Scientist: The target is nucleoside 2-deoxyribosyltransferase from Eubacteriales.

Target sequence: MIGYLSGPIMGNPDYKKQFAWTAKELVHMGYNVINPAALHHVIPIEALSYEDIMEIDMLMLSKADYLIQLPGWESSKGANRELGYALAMGKIVISLEALLKNPIQAIKEGRS

Starting minibinder sequence: SDSADAAFDGFNLSILRSELLSVIEENEKLEKENRAYFEVIIDILIKAAKKVFKKLGKGMTDEERKEKEEKFAKKKLELIKDLMKEFEKQ

The predicted pose of the binder on its target:
């Protein structure tokens, strides 16, 4: 199963550290996760428009089985767009807090 | 600048290793699960490269485009080979 990290990037000066720490913790718990914040710095984003970058993020999410909501997602336009996509495609949506507390139980409950 | 070159030469593979592959390395999983994950990452990178290639290739003649498309395909295969080799080290 592959997770996608969804949370505030714009207006969050700590986003790179927050996403990287979260990815590391989830991998230690036995999850594979796509960290879009890291991938943005791998690809030549300077050659791409904002819309192209959003399409790449949606591609990343499309490859994931579940969306993991990081703290602060409620005020993030990008995270809310990703939530709308995940719900429309029937993906499991779960908060990071729920996943860290009880990984197996939280995944089952996040299906609703 | 050459659109096939720009599609791939701008990748920062040191960040890929430090943020994605190193994190996966730290948690020894079944080899099959790690292989499937690497294939997803490679597919994402290839699709990002295709977007750069198409954007920078606008205005070319059909002959120029065919030459660049052949070069793009070659660079794509080189990237896949290099990244799958990194997977084998995990």
């Amino acid at each position: 199963m592959i997770g996608y990290l969804s949370g505030p990037i714009m207006g969050n000066p700590d986003y790179k550290k927050q996403f990287a720490w979260t990815a590391k913790e989830l991998v230690h718990m036995g999850y594979n996760v796509i960290n879009p914040a890291a991938l943005h710095h791998v690809i030549p984003i300077e050659a791409l428009s904002y819309e192209d970058i959003m399409e790449i993020d949606m591609l990343m999410l499309s490859k994931a089985d579940y969306l993991i909501q990081l703290p602060g997602w409620e005020s993030s336009k990008g995270a809310n767009r990703e939530l709308g996509y995940a719900l429309a495609m029937g993906k499991i949506v779960i908060s990071l807090e729920a996943l860290l507390k009880n990984p197996i139980q939280a995944i089952k409950e996040g299906r609703s | 600048s050459d659109s096939a070159d720009a599609a791939f030469d701008g990748f920062n593979l040191s960040i890929l290793r430090s943020e994605l592959l190193s994190v996966i390395e730290e948690n020894e999983k079944l080899e099959k699960e790690n292989r499937a994950y690497f294939e997803v990452i490679i597919d994402i990178l290839i699709k990002a490269a295709k977007k750069v290639f198409k954007k920078l290739g606008k205005g070319m003649t059909d002959e120029e485009r065919k030459e660049k498309e052949e070069k793009f395909a070659k660079k794509k295969l080189e990237l896949i080979k290099d990244l799958m080799k990194e997977f084998e080290k995990q």

Colleague: All structures and binding effects here are computed predictions, not laboratory measurements.

Scientist: In the first trial, do the binder replacements E19M, N27L and L45E bring about stronger binding than the starting design's?

Colleague: No, predicted binding weakens greatly, and no reliable pose emerges. E19 originally rests against the target's A38, while N27 and L45 only graze the target. L45E puts a charge near the target's nonpolar L39, V42 and I43, which could be costly, but the three effects can't be separated.

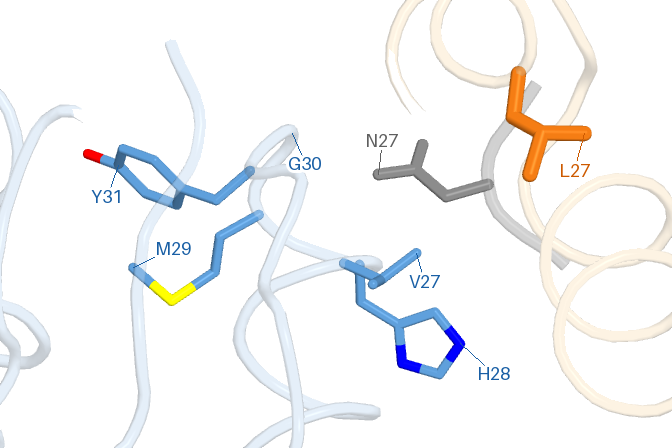
Binder replacement N27L near target V27, G30 and Y31, with the old side chain gray, the new one orange and target residues blue. Dashes in these pictures mark polar contacts in a single prediction; a bond that most other predictions lack is treated as absent in the text.

Scientist: How does G10D, in the first helix, change affinity?

Colleague: It probably lowers it sharply, leaving no dependable pose. G10 just brushes the target's V42 and P44. Aspartate may bring bulk and charge where neither fits.

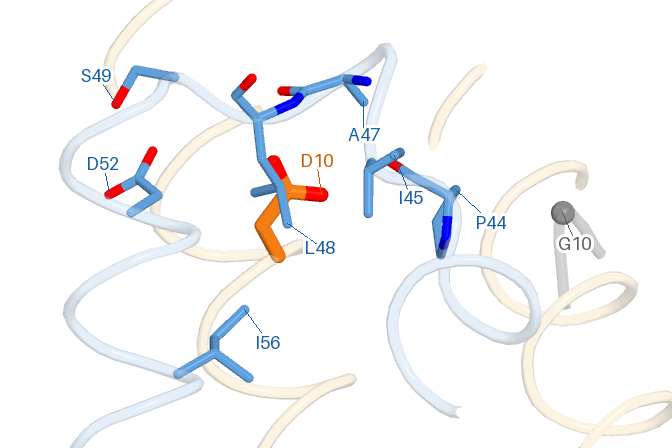
G10D near target P44, A47 and L48.

Scientist: If Y37L, in the second helix, were the only difference, would binding remain the same?

Colleague: No, it is predicted to fall steeply, with no credible placement of the binder. Y37 lies against the target's I2, N32 and V33 and hydrogen-bonds to the V33 backbone. Leucine has neither the broad ring nor the hydroxyl, which suggests this tyrosine is an anchor.

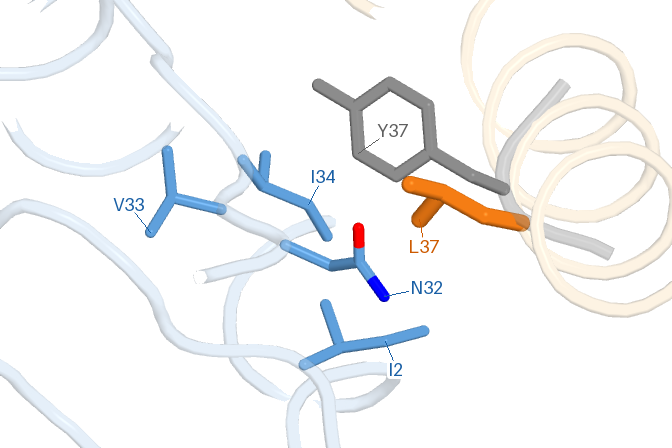
Y37L beside target I2, N32 and V33.

Scientist: What is the expected affinity change for E19Y, L45R and V52E together?

Colleague: A large decrease, with no convincing pose. Besides changing the contact with the target's A38, this puts charges at binder position 45, near the target's L39, and position 52, which sits against its A47 and L48. Those nonpolar surroundings may suit charges poorly.

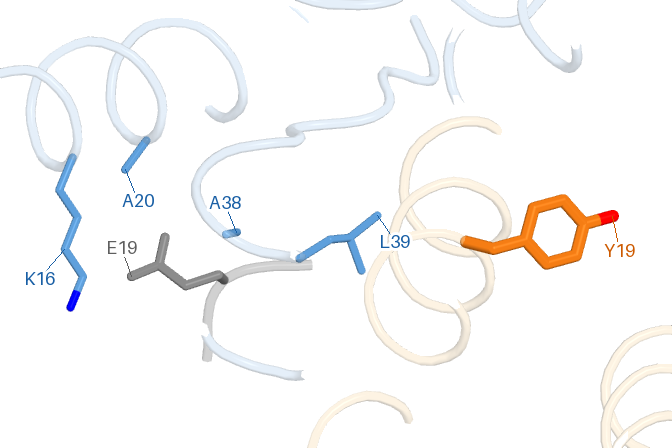
E19Y near target A38 and L39.

Scientist: Does I15R bring about stronger binding?

Colleague: No, modelled binding weakens. In the first helix, I15 touches the target's H41 and V42. Arginine keeps the H41 contact and adds a hydrogen bond there, but lets go of V42. The polar bond apparently doesn't repay the lost hydrophobic contact.

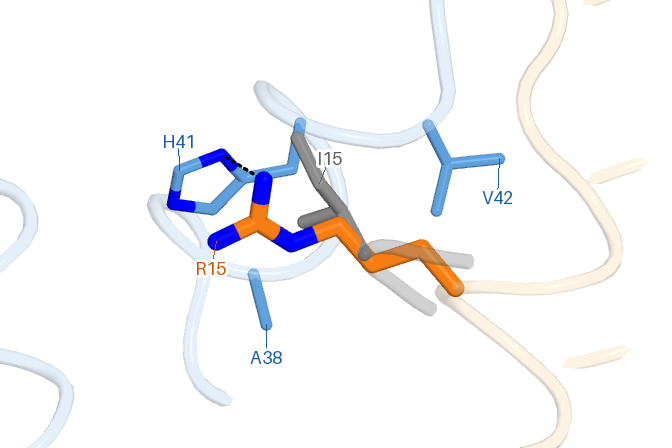
I15R beside target H41 and V42.

Scientist: How do K29R, Y37N and K47H change affinity?

Colleague: They probably lower it greatly, and the pose is unresolved. The binder's loop residue K29 normally meets the target's G30 and Y31, and K47 meets its L59. Losing the Y37 ring again is a plausible cause, though it isn't isolated here.

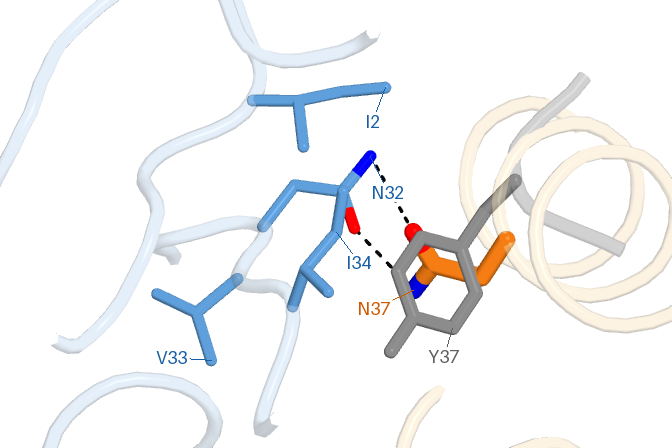
Y37N beside target I2, N32 and V33.

Scientist: With I15G, L16F and K29Q, would binding remain the same?

Colleague: No, the prediction is a large drop. None of the new residues holds a lasting contact, so positions 15 and 16 give up the target's H41 and V42, and position 29 its G30 and Y31. Glycine could also loosen the first helix.

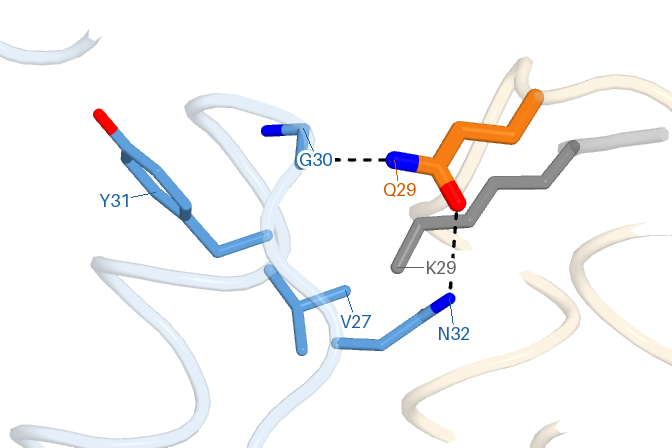
K29Q near target G30 and Y31.

Scientist: What is the expected affinity change for E26D, K29S and D43Y?

Colleague: None to speak of, so the starting design stays. Position 26 remains marginal, S29 leaves the target, and Y43 leans on the target's K63 where D43 formed a salt bridge. The binder's L30, A48 and K55 gain contacts while I15 loses its own, so gains and losses may cancel.

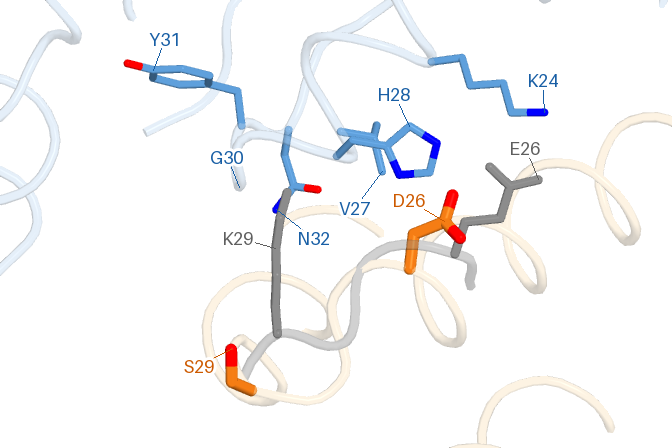
E26D and K29S near target V27, H28, G30 and Y31.

Scientist: Does V23W bring about stronger binding?

Colleague: No, computed binding is much weaker. V23, in the first helix, sits against the target's V27, whereas tryptophan finds no stable contact. The binder shifts, with F11, N12 and I15 losing contacts around the target's H41 to I43. The ring may be too large for that arrangement.

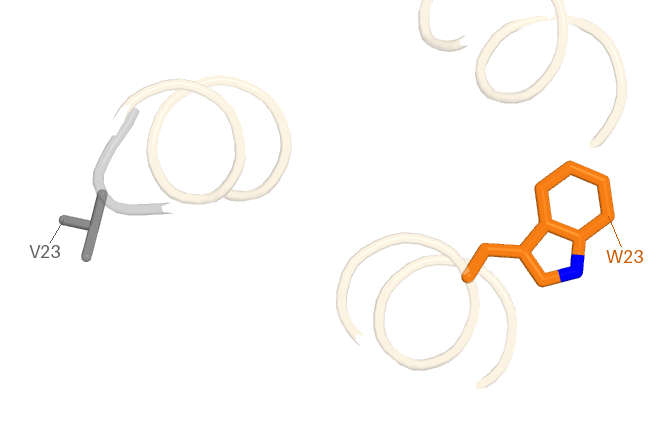
V23W on the binder.

Scientist: How does L79F, in the third helix, change affinity?

Colleague: It probably raises it, and this becomes the best design so far. L79 makes no lasting target contact, but phenylalanine lies across the target's A38, L39 and V42, a nonpolar patch well suited to a flat hydrophobic ring.

The binder also repositions. Its F11 and N12 lose contacts, while F72 reaches the target's P44 and F87 its V27. The gain plausibly comes from the third helix taking over surface from the first.

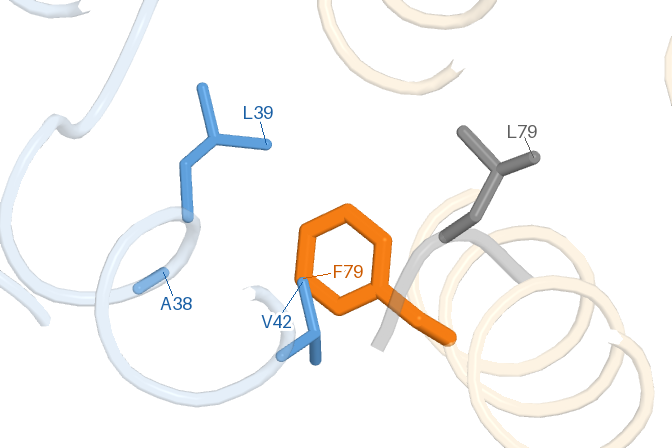
L79F beside target A38, L39 and V42.

Scientist: If F72Y were the only difference from the best design so far, would binding remain the same?

Colleague: No, it is predicted to decrease greatly. Either ring rests on the target's P44, and the binder's N34 loses a hydrogen bond to the target's N32. That small change doesn't readily explain so large a drop.

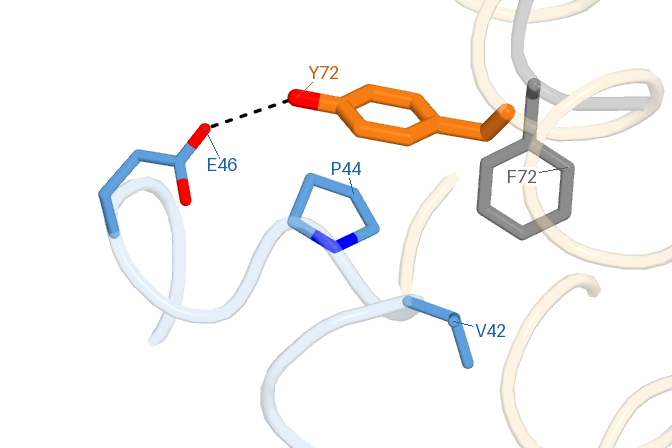
F72Y near target V42, P44 and E46.

Scientist: What is the expected affinity change when E33K, F72Y and F87K are combined?

Colleague: An increase, and all three join L79F in the best design so far. K87 keeps phenylalanine's contact with the target's V27 and adds hydrogen bonds to its N32 and Y31 backbone. Lysine suits such a boundary, having a nonpolar stem and a polar tip. Y72 now spans the target's V42, I43 and P44, and the binder's K68 gains a salt bridge to its E46. K33 gives up glutamate's bonds to the target's M1 and K108.

Since F72Y alone does badly, the gain seems to need one or both lysines.

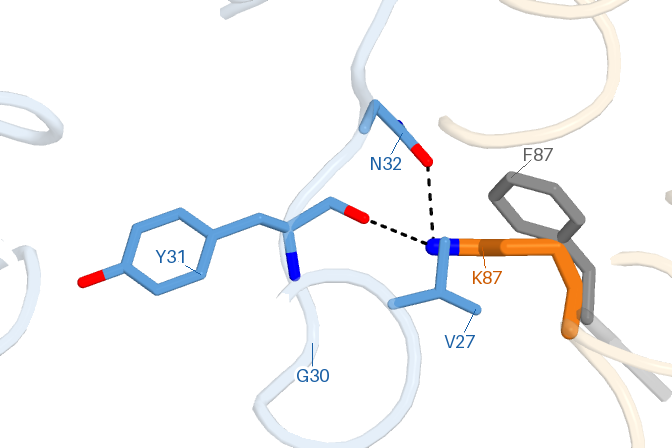
F87K beside target V27, Y31 and N32.

Scientist: Do Y37F, A49L and K50R bring about stronger binding than the best design so far?

Colleague: No, predicted binding weakens. F37 keeps the ring contacts but cannot hydrogen-bond to the target's V33 backbone, while binder positions 49 and 50 stay off the target. The binder's K68 also loses its salt bridge. The missing hydroxyl is a reasonable suspect, though unproven.

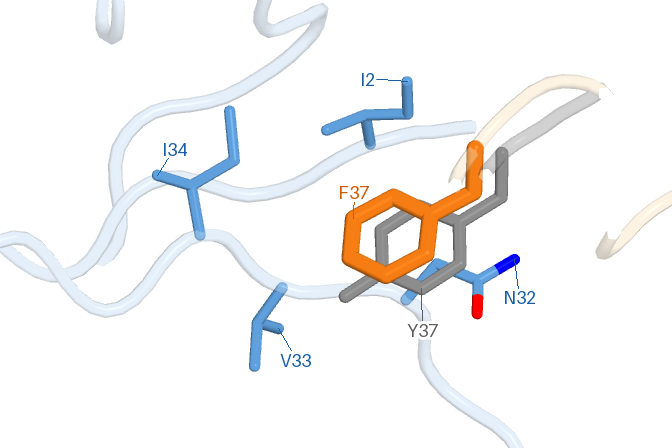
Y37F beside target I2, N32 and V33.

Scientist: How do Y37F and A49L change affinity alongside K51F?

Colleague: They probably lower it. The hydrogen bond to the target's V33 is again missing, and L49 makes no contact. In the second helix, F51 trades lysine's salt bridge with the target's E55 for packing against its D52, E55 and I56. Both trials share Y37F and A49L, pointing toward that pair.

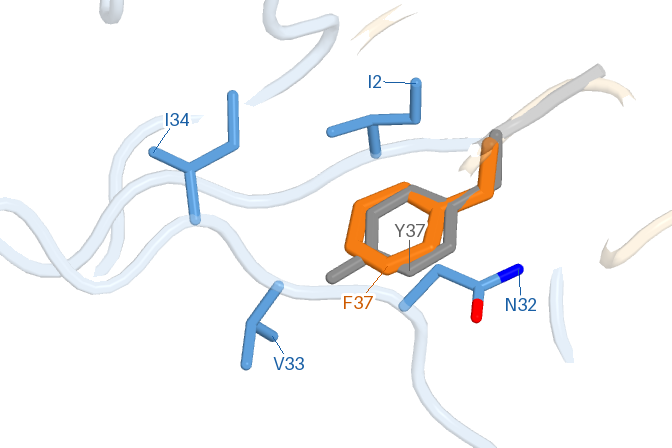
Y37F near target I2, N32, V33 and I34.

Scientist: With I44F, K47Q and K87D, would binding remain the same?

Colleague: No, modelled binding falls sharply, and no pose is trustworthy. I44 fits against the target's M60 and K63, where a ring might crowd. Aspartate at 87 is shorter than lysine and cannot donate its side-chain hydrogen bonds. K47Q removes a positive charge near the target's K63, but any benefit is hidden.

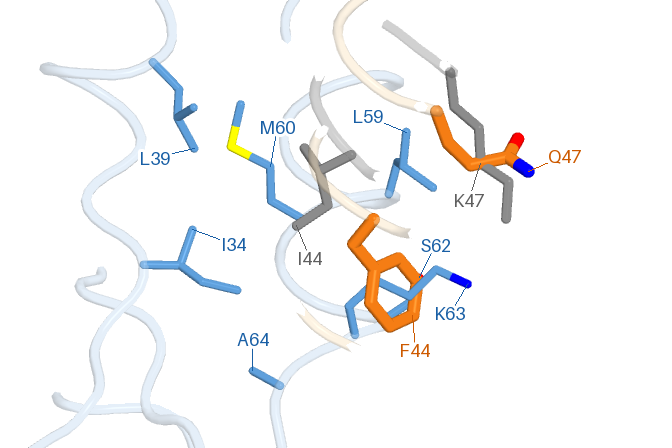
I44F and K47Q near target L59, M60 and K63.

Scientist: What is the expected affinity change for K51F alone?

Colleague: Essentially none, so it isn't kept. The ring's packing against the target's D52, E55 and I56 may offset the lost E55 salt bridge. That further implicates Y37F or A49L in the earlier decline.

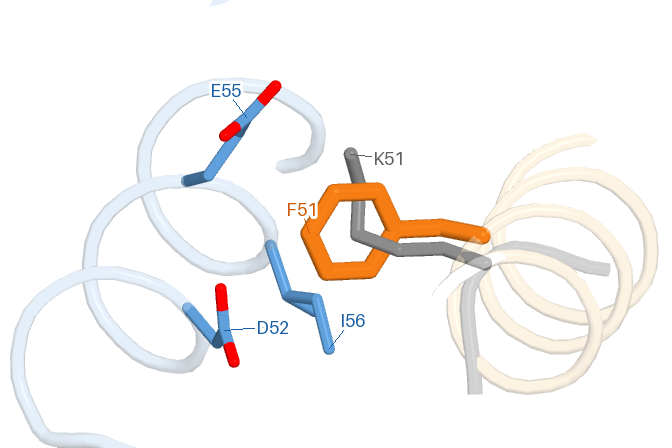
K51F beside target D52, E55 and I56.

Scientist: Do L45M, K51Y and K76W bring about stronger binding?

Colleague: No, computed binding weakens. L45 now packs against the target's L39, which methionine only skims. Y51 exchanges the salt bridge for a hydrogen bond to the target's D52, and W76 preserves lysine's contacts with its V42. Looser packing at position 45 may contribute, but no single replacement can be blamed.

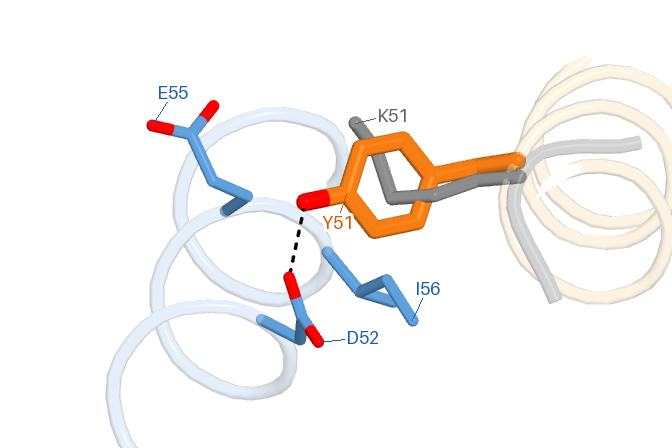
K51Y beside target D52, E55 and I56.

Scientist: How do K75Q, F79R and K89R change affinity?

Colleague: They probably lower it greatly, with no settled pose. The binder's K75 touches the target's V42, and K89 scarcely reaches its H28. F79R seems the likeliest cause, since it replaces the ring covering the target's A38, L39 and V42 with a charged side chain.

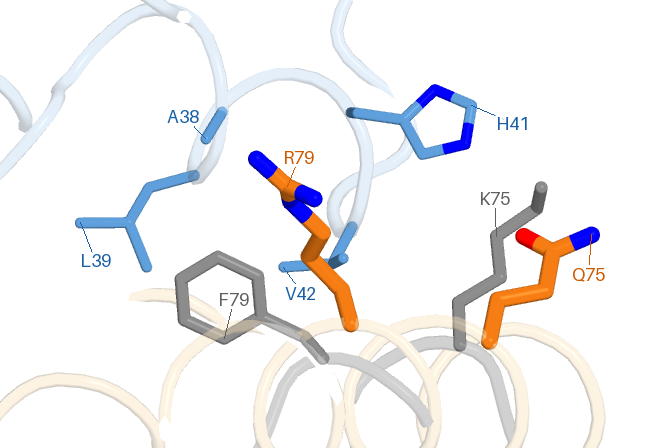
F79R and K75Q near target A38, L39 and V42.

Scientist: If L56I were the only difference, would binding remain the same?

Colleague: Yes, it is predicted to stay about the same, and leucine is retained. Both similarly sized hydrophobic residues reach the target's P44 from the second helix. Next door, the binder's K55 swaps contact with the target's L48 for a salt bridge to its E55.

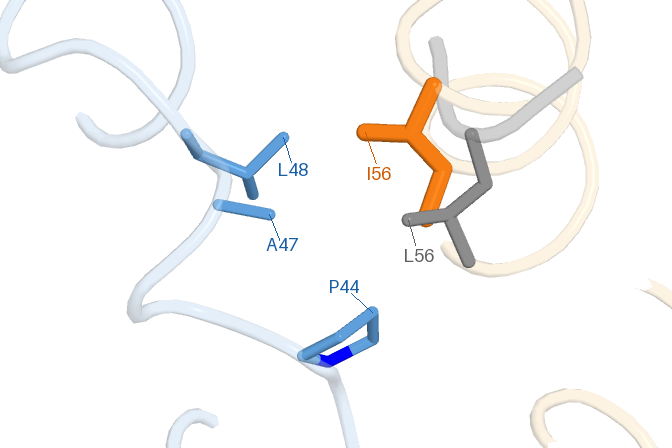
L56I near target P44, A47 and L48.

Scientist: Which design is best overall?

Colleague: The one carrying E33K, F72Y, L79F and F87K. It is predicted to bind far better than the start, through a confidently modelled interface.

Final sequence: SDSADAAFDGFNLSILRSELLSVIEENEKLEKKNRAYFEVIIDILIKAAKKVFKKLGKGMTDEERKEKEEKYAKKKLEFIKDLMKEKEKQ

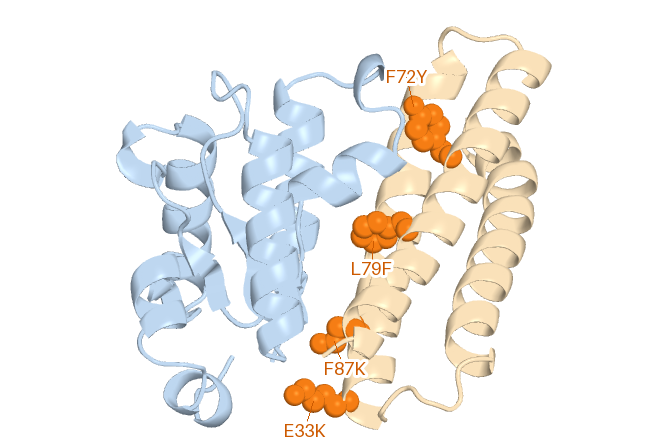
The final complex, with the target pale blue, the binder pale orange and side chains that differ from the start as orange spheres.

Scientist: What does this target want from a binder?

Colleague: The predictions favor an interface carried by the second and third helices, with two aromatic anchors. One is tyrosine at 37, packing against the target's I2, N32 and V33 and bonding to the V33 backbone. The other is phenylalanine at 79, covering its A38, L39 and V42. Aliphatic residues at binder positions 40, 44, 45, 52 and 56 supply the surrounding packing.

At the edges, the favored design pairs binder D43 with target K63, and binder K51, K55 and K68 with target E55, D52 and E46. Its K87 bonds to the target's Y31 and N32. Tyrosine at 72 is favored only in company with K33 and K87, while position 51 tolerates phenylalanine and 56 isoleucine.

The predictions argue against removing the ring at 37, and probably its hydroxyl too. They also suggest avoiding charges at 45, 52 and 79, which face nonpolar target surface, although those changes appear only in combinations.